The target was a 5-formyltetrahydrofolate cyclo-ligase-like protein (isoform X2) from the chiton Liolophura japonica, and the binder was a 118-residue nanobody. All structures and binding effects described here were computed, and none was measured.

Target sequence: MVKHSYLPLDCLCLRQNRRLSLSIIQVHKSLLSLAMLLKMPQYQQSRRVSVFLSMKDEIQTHKIMEDLFSSRKDCFIPQYSKAGMKMVRLDSTADYNSLPETRWKIKQPALDDVREDALDTGGLDLILMPGLGFTKRGLRLGRGKGYYDNYLRLCRKKGSNPLTIALAYSVQILDDIPMSESDVPVDHVLFADKSEMRQ

Starting nanobody: EVQLVESGGGLVQPGGSLRLSCAASDYIFLLYVLGWYRQAPGKGREFVAAISSDGETEYADSVKGRFTISRDNSKNTVYLQMNSLRAEDTAVYYCAAFDYHIDEPDYWGQGTQVTVSS

Structure prediction before any mutation:
Amino acid sequence: MVKHSYLPLDCLCLRQNRRLSLSIIQVHKSLLSLAMLLKMPQYQQSRRVSVFLSMKDEIQTHKIMEDLFSSRKDCFIPQYSKAGMKMVRLDSTADYNSLPETRWKIKQPALDDVREDALDTGGLDLILMPGLGFTKRGLRLGRGKGYYDNYLRLCRKKGSNPLTIALAYSVQILDDIPMSESDVPVDHVLFADKSEMRQ
Amino acid sequence: EVQLVESGGGLVQPGGSLRLSCAASDYIFLLYVLGWYRQAPGKGREFVAAISSDGETEYADSVKGRFTISRDNSKNTVYLQMNSLRAEDTAVYYCAAFDYHIDEPDYWGQGTQVTVSS
Repeated sequence: MVKHSYLPLDCLCLRQNRRLSLSIIQVHKSLLSLAMLLKMPQYQQSRRVSVFLSMKDEIQTHKIMEDLFSSRKDCFIPQYSKAGMKMVRLDSTADYNSLPETRWKIKQPALDDVREDALDTGGLDLILMPGLGFTKRGLRLGRGKGYYDNYLRLCRKKGSNPLTIALAYSVQILDDIPMSESDVPVDHVLFADKSEMRQ
Repeated sequence: EVQLVESGGGLVQPGGSLRLSCAASDYIFLLYVLGWYRQAPGKGREFVAAISSDGETEYADSVKGRFTISRDNSKNTVYLQMNSLRAEDTAVYYCAAFDYHIDEPDYWGQGTQVTVSS
């Protein structure tokens, strides 16, 4: 078992994210990160994409989902259980609207809702990665449960190597994050930088 | 290291009040939904109340209007204010922590006894 040696930093980052999650500035910056993704050739060329269904304090992904459907890309979403996380097919906006919610208003398919599993039908080209914080180099601070790290290891075991992209608020960008041997860096981190916006 | 430490249980008369406390480690307090389950003698554990990290609350129907869950972020502590207690509220009360995505607790406290008796 790998022990996190940077728990105080984890706590500080979480508090900052909570303070800023309802800011109008954060909503505006998330739209800029979205625009960056949609122009990215690696996204445009992808066919089989997983997208996380956002919690309140995360980058909102519903517009990415809409773009996937309108571009006729295959959309996959997380399904969580005690056994881990699977990426299962989402067919349409109507399918999304019919998803049940957990007690905490988190949409996900019910465990007895049998859906196409991405790893059984060819794997994923691209995974949108959630996180509490990121470095520009791709280090990621997750919620500590390791769902995405475990999923990426499973992809590798099955011969799949999807591209990983994170969308981040600028306040989520940190100078450094400690990594263990089991942590998998994100290939690309997209965020709106104030200096870049002035150009 | 994960710790959930309950306190505040005891003996109370019907119609009385008690306040339970659950102190949690920084990691659990920040990342998990915290709540209370209870187990009466000879029965399974049942959901009582829970509170998310941003303050959203849920209650079992049997306790709505009588129990109030709250959190104090400066002390990493969750409280259950139990008013208008009844004999059927007698149970061991467990603090629990669970993931937003899964409705089963990952972590449990050791429990605190609440007894409602005349």

Numbering runs sequentially along each chain, with no antibody scheme applied. The target's site combined helical residues such as C11, L14, R15, R18 and Y147, strand residues Y80, L132 and L141, and several loops, including M55 to D57, T102 to Q108 and G142 to K145. It offered hydrophobic surfaces interspersed with many positive charges.

At the start, the binder's CDR1 lay against target C11, L14, R143 and G144, CDR2 gathered around target W104, and CDR3 reached across target M55, Y80, K82 and I106. Each round mutated the parent sequence, meaning the best design up to that point.

## Round 1: D26I and Y27S

The model indicated that D26I with Y27S left binding about as strong as before. In CDR1, D26 had rested on target C11, while Y27 lay against target G144 and hydrogen-bonded to its backbone. Isoleucine found no stable partner, and serine only grazed target H4. The binder shifted, however, bringing D99 against target Y147 and giving D103 a hydrogen bond to the backbone of target R103, which may have compensated. The parent was kept.

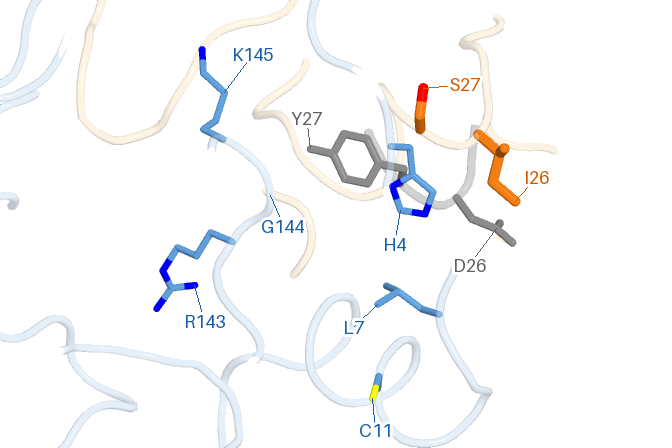
D26I and Y27S near target H4, C11 and G144, with old side chains gray, new ones orange and target residues blue. These views use one predicted model apiece and draw its polar contacts as dashes; the text goes by what most predictions agree on, which may be fewer bonds.

## Round 2: L30I

The L30I mutant was expected to bind much as the parent did. Moving the side chain's branch closer to the backbone took this CDR1 residue from target C11 and L14 to R15 and Q16. The binder's L31 also reached target R15, and its Y32 met target K145. This looked like an even trade, and leucine stayed.

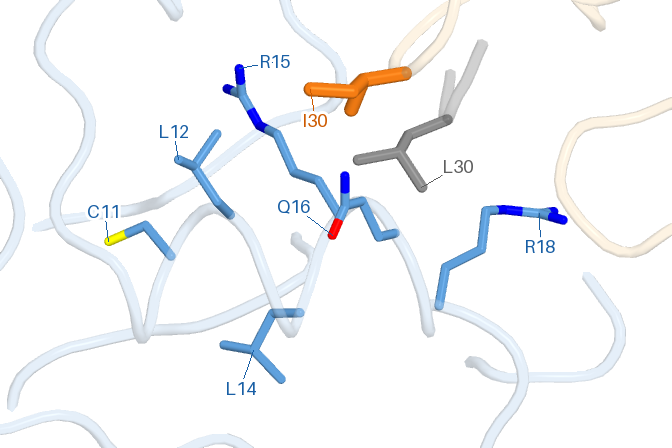
L30I with target C11, L14, R15 and Q16.

## Round 3: D106L

D106L had essentially no predicted effect on binding. The CDR3 aspartate had formed salt bridges with target K82 and K145, whereas leucine simply leaned on K145. The binder's L31 exchanged packing on target R143 for a backbone hydrogen bond, and Y27 lost its packing on target G144. Exposed salt bridges often gain little over contact with water, which could explain the tolerance. The mutation was not retained.

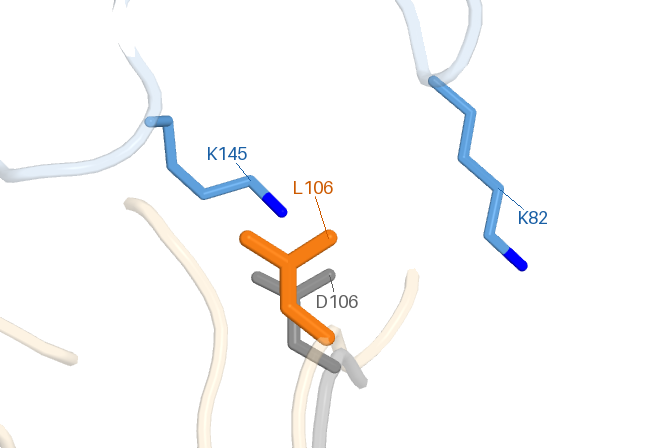
D106L beside target K82 and K145.

## Round 4: Y100P and I102T

Relative to the parent, Y100P with I102T gave an equivalent predicted binder. In CDR3, Y100 had contacted target M55 and W104 and made a backbone hydrogen bond to target T102. Proline lost M55 and that bond but sat against target W104 and I106. Threonine at 102 gave up isoleucine's packing on target S81 and K82 for glancing contacts. The fresh nonpolar contact may have offset these losses. Neither mutation was kept.

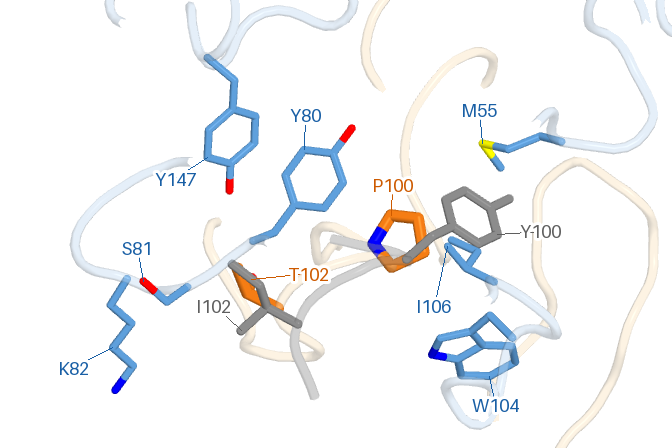
Y100P and I102T among target M55, S81, K82, W104 and I106.

## Round 5: I51L and E58L

Computed binding by the I51L/E58L variant resembled that of the parent. In CDR2, position 51 only brushed target W104 with either side chain. Leucine at 58 lay against target R103 and W104 just as glutamate had, suggesting that this contact relied more on the side chain's carbon atoms than on its charge. The parent remained.

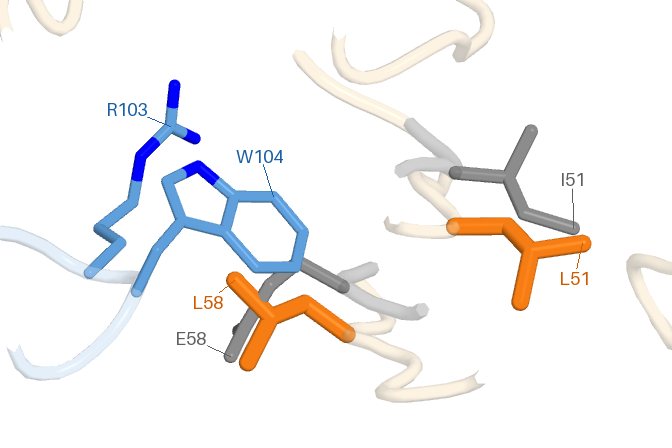
I51L and E58L beside target R103 and W104.

## Round 6: E56I and H101F

According to the model, E56I with H101F strengthened the interface. In CDR2, isoleucine kept glutamate's contact with target W104 and added K105. In CDR3, phenylalanine preserved histidine's packing on target Y80 and I106 and its backbone hydrogen bond to target Q108, while also reaching target Y147. The binder's L30 gained target R18, and Y100 lost its bond to target T102.

Both mutations put greasier side chains against aromatic residues, a plausible source of the gain, though their shares could not be separated. This became the parent.

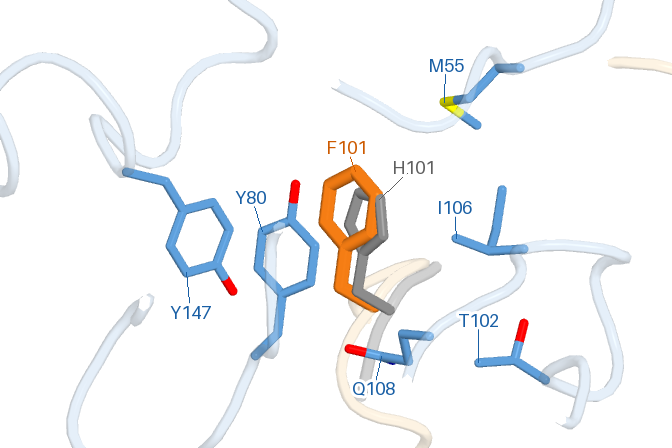
H101F among target Y80, I106, Q108 and Y147.

## Round 7: Y27R and A50D

The Y27R/A50D mutant was predicted to bind less avidly than the parent. Y27 had touched target L7 and hydrogen-bonded to the backbone of target G144, while A50 in CDR2 sat against target W104. The mutant could not be placed reliably, so its contacts were unknown. An arginine near a positive surface or a carboxylate pressed against a tryptophan could each have been costly. Both were discarded.

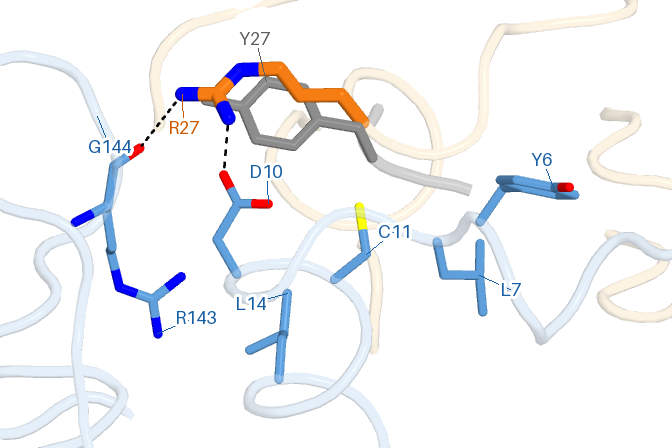
Y27R with target L7, R143 and G144.

## Round 8: D26N and I102T

The modelled effect of D26N with I102T was negligible. Asparagine lost the salt bridge that D26 made with target R15 in this parent, while threonine covered target Y80 and S81 as isoleucine had. The binder moved, and its L30 left target L14 and R18. New hydrogen bonds to target R15, from the binder's S53 and L30 backbone, perhaps made up the difference. The parent was unchanged.

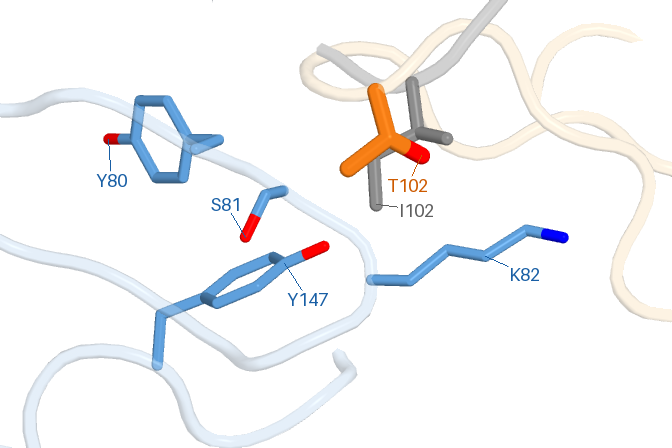
I102T near target Y80 and S81.

## Round 9: F98I and Y100F

Compared with the parent, F98I with Y100F made a better predicted binder. Neither residue at CDR3 position 98 held a lasting target contact. Phenylalanine at 100 kept tyrosine's contacts with target M55 and W104 and added I106 and R143, and the neighboring F101 also reached target R143. Removing the hydroxyl may have let the ring settle more closely, but F98I could equally have reshaped the loop. Both were carried forward.

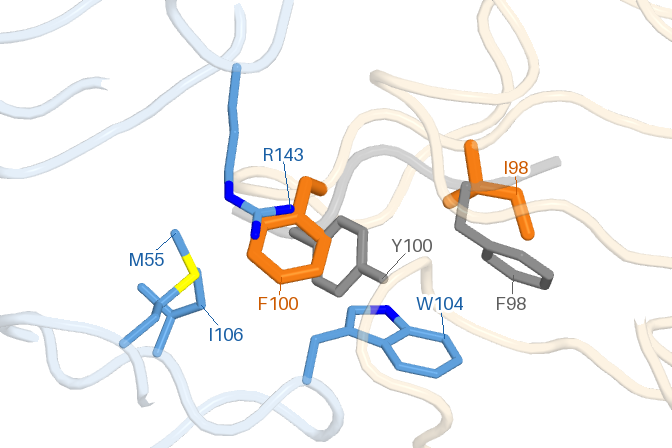
F98I and Y100F with target M55, W104, I106 and R143.

## Round 10: L30F and D99Y

Predicted binding by the L30F/D99Y variant trailed that of the parent. Phenylalanine at 30 kept target L14 and R18, traded L132 for R15, and added a backbone hydrogen bond to R18. In CDR3, D99 had formed a salt bridge with target K145 and a hydrogen bond with target Y147; tyrosine touched both but made neither bond. The binder's F101 also lost target R143 and Y147, suggesting that the added bulk disturbed nearby packing. The pair was dropped.

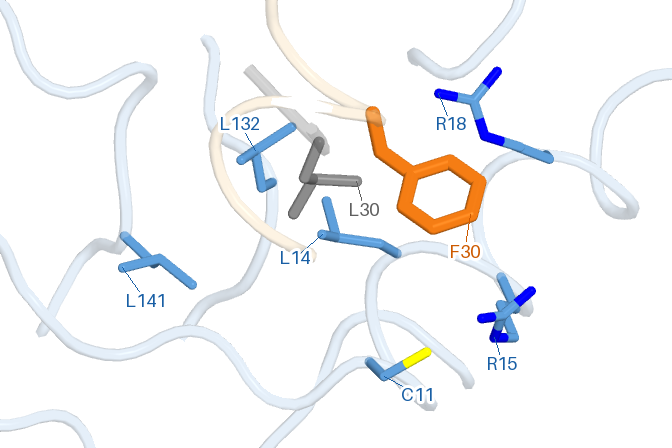
L30F among target L14, R15, R18 and L132.

## Round 11: Y27K and Y32D

The model found binding largely intact after Y27K with Y32D. Lysine lost tyrosine's hydrogen bond to target G144 and found no consistent replacement. Elsewhere in CDR1, Y32 had only skimmed target K145, whereas aspartate formed a salt bridge with target R143. The binder shifted, and its D106 left target K145. Gains and losses apparently balanced, and the parent stayed.

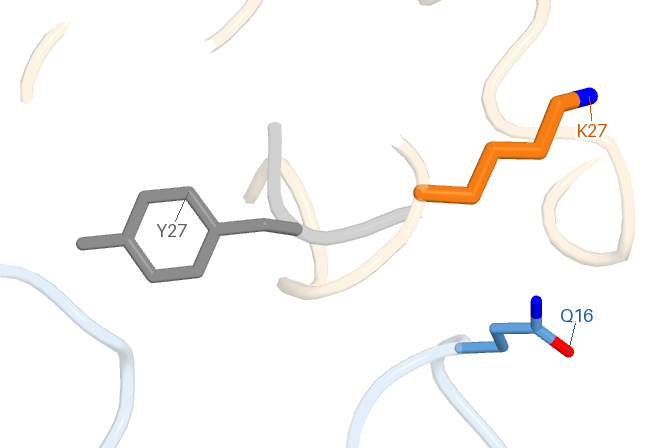
Y27K near target Q16, with the old binder laid onto the new pose.

## Round 12: Y27D and D103S

The Y27D/D103S mutant was expected to bind more weakly than the parent. Aspartate at 27 lost the bond to target G144 and made only faint contact with target H4 and L7. In CDR3, D103 had lain against target R103 and W104, forming a salt bridge with the first and a hydrogen bond with the second. Serine kept only the hydrogen bond. Since other variants had tolerated losing Y27, D103S was the likelier cause, though it was not isolated. Neither was kept.

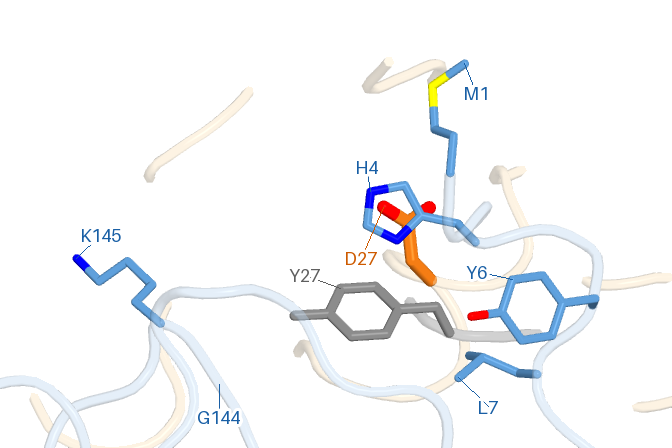
Y27D near target H4, L7 and G144.

## Round 13: L31A

L31A was computed to be favorable. The CDR1 leucine had pressed on target L132 and R143, which alanine hardly reached. Its neighbors gained instead: Y27 met target L141 and hydrogen-bonded to the backbone of target G142, and the L30 backbone bonded to target R143. Leucine had probably been holding the loop away from the surface, so a smaller residue allowed a closer fit. This became the parent.

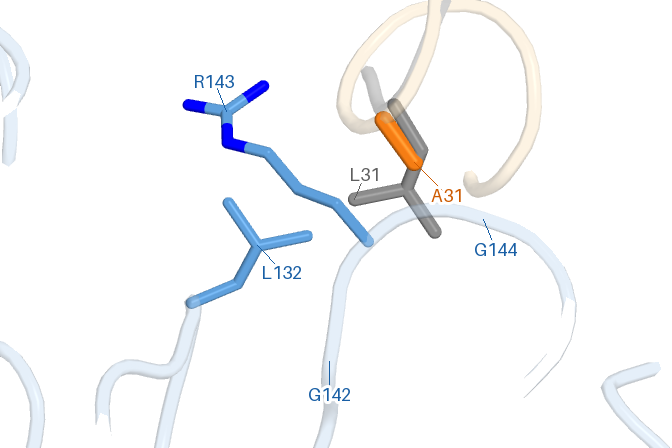
L31A beside target L132, G142, R143 and G144.

## Round 14: S53W and D106E

Against the parent, S53W with D106E made a poorer predicted binder. In CDR2, tryptophan replaced serine's hydrogen bond to target R18 with packing alone. Glutamate at 106 touched target K145 as aspartate had. The binder's I102 and D103 lost packing on target K82 and R103, respectively. The large ring may have displaced the binder, although the longer acid could also have disturbed CDR3. Both were rejected.

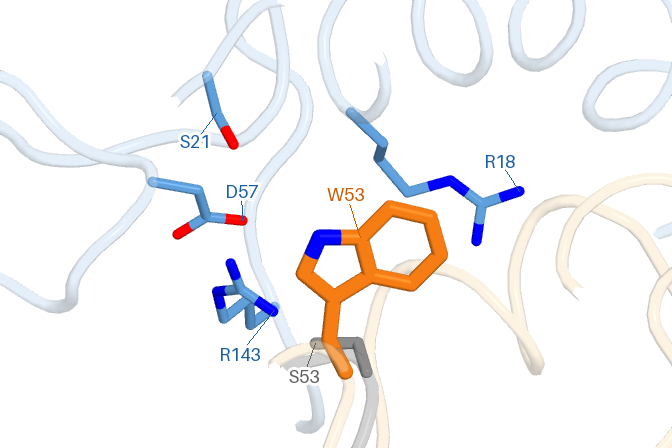
S53W with target R18, D57 and R143.

## Round 15: A50G and I51T

Modelled binding by the A50G/I51T variant surpassed that of the parent. Glycine gave up most of alanine's contact with target W104, and position 51 remained marginal. The framework residue F47 now reached target W104, while the binder's S52 left it and I102 left target K82. Removing a methyl group plausibly let the tryptophan settle toward F47, though a contribution from threonine could not be excluded. Both were carried forward.

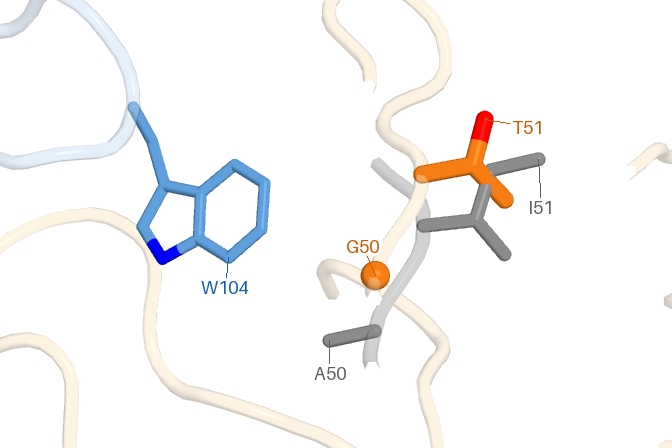
A50G and I51T beside target W104.

## Round 16: G50V and T51Y

The model showed G50V with T51Y weakening the interface severely. Valine pressed on target W104, which glycine had scarcely met, and tyrosine lost even threonine's slight contact. The binder's F47 lost target R103 and W104, and I56 lost target K105. New contacts, including a salt bridge from E58 to target R103, evidently did not compensate for what looked like crowding around the tryptophan. The parent was retained.

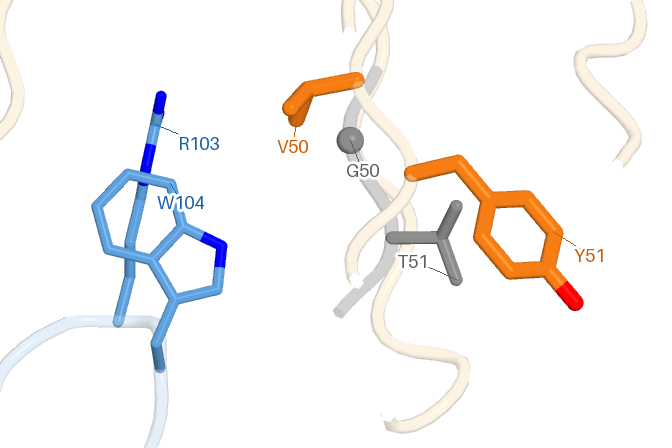
G50V and T51Y with target R103 and W104.

## Round 17: Y27K and F100Y

The Y27K/F100Y mutant was predicted to bind about as well as the parent. Lysine abandoned Y27's packing on target H4 and its hydrogen bonds to the backbone of target G142 and G144, and only grazed L141. Tyrosine at 100 kept target M55 and R143 but lost I106. The contacts did not explain why these losses cost so little, and the result cautioned against crediting round 9 to Y100F alone. Neither mutation was adopted.

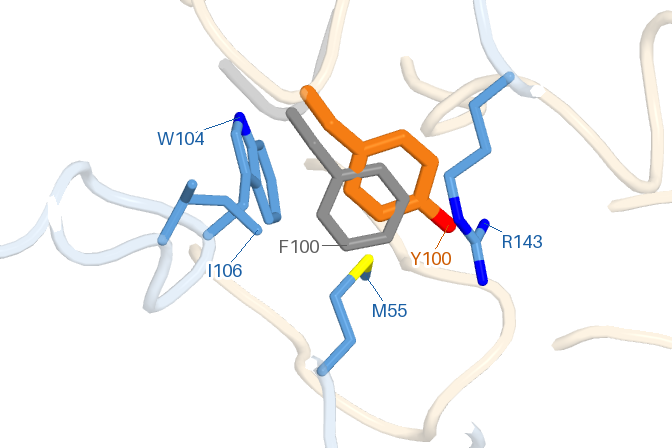
F100Y among target M55, W104, I106 and R143.

## Round 18: G50V

G50V alone was strongly unfavorable in the prediction. Valine again pushed against target W104, the binder's F47 again lost target R103 and W104, and D26 lost its salt bridge with target R15. The binder's S52 and F100 gained contact with target W104, and E58 paired with target R103, to no avail. Valine was thus sufficient for a drop like that of round 16, probably because its branched side chain took space the tryptophan needed. Glycine stayed.

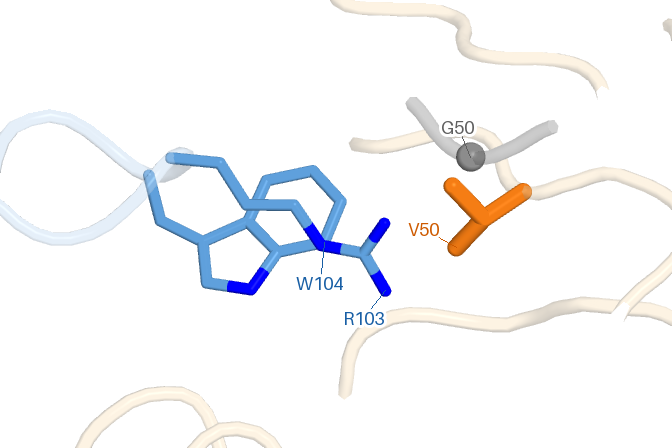
G50V beside target R103 and W104.

## What the target wanted

The best design came from round 15 and carried L31A, A50G, I51T, E56I, F98I, Y100F and H101F. It was predicted to bind far better than the starting nanobody, with a confidently modelled interface.

Final nanobody: EVQLVESGGGLVQPGGSLRLSCAASDYIFLAYVLGWYRQAPGKGREFVAGTSSDGITEYADSVKGRFTISRDNSKNTVYLQMNSLRAEDTAVYYCAAIDFFIDEPDYWGQGTQVTVSS

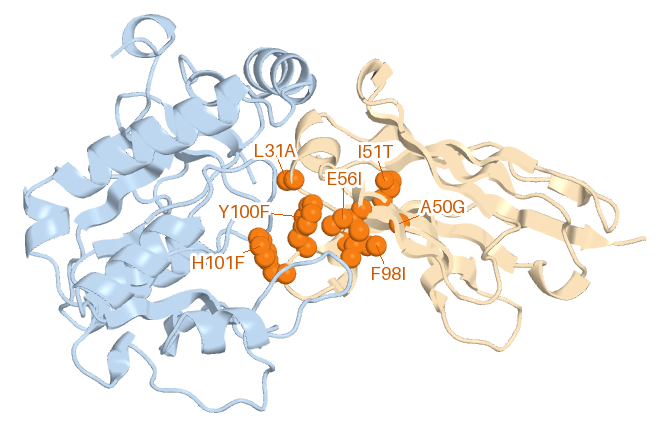
The final complex, with the target pale blue, the binder pale orange and side chains that differ from the start as orange spheres.

The predictions favored a roomy cradle for target W104, lined by the binder's V33, F47, I56, E58 and D103, with glycine at 50. In CDR3, they favored rings at 100 and 101 against the patch formed by target M55, Y80, I106, R143 and Y147, with tyrosine also tolerated at 100. In CDR1, they favored a small residue at 31, which seemed to let the binder's Y27 and L30 reach the target loop from L141 to G144.

Among the acids, the binder's D99, at target Y147, and D103, at target R103 and W104, looked most worth preserving, although each was changed only in a pair. The charges at 26, 58 and 106 appeared more dispensable, as did the ring at 27.

The clearest thing to avoid was bulk at binder position 50, and variants with larger rings at 30, 53 or 99 also fared worse in the model. Overall, the predictions favored nonpolar side chains on the target's aromatic surfaces and small residues where they let neighbors fit more closely.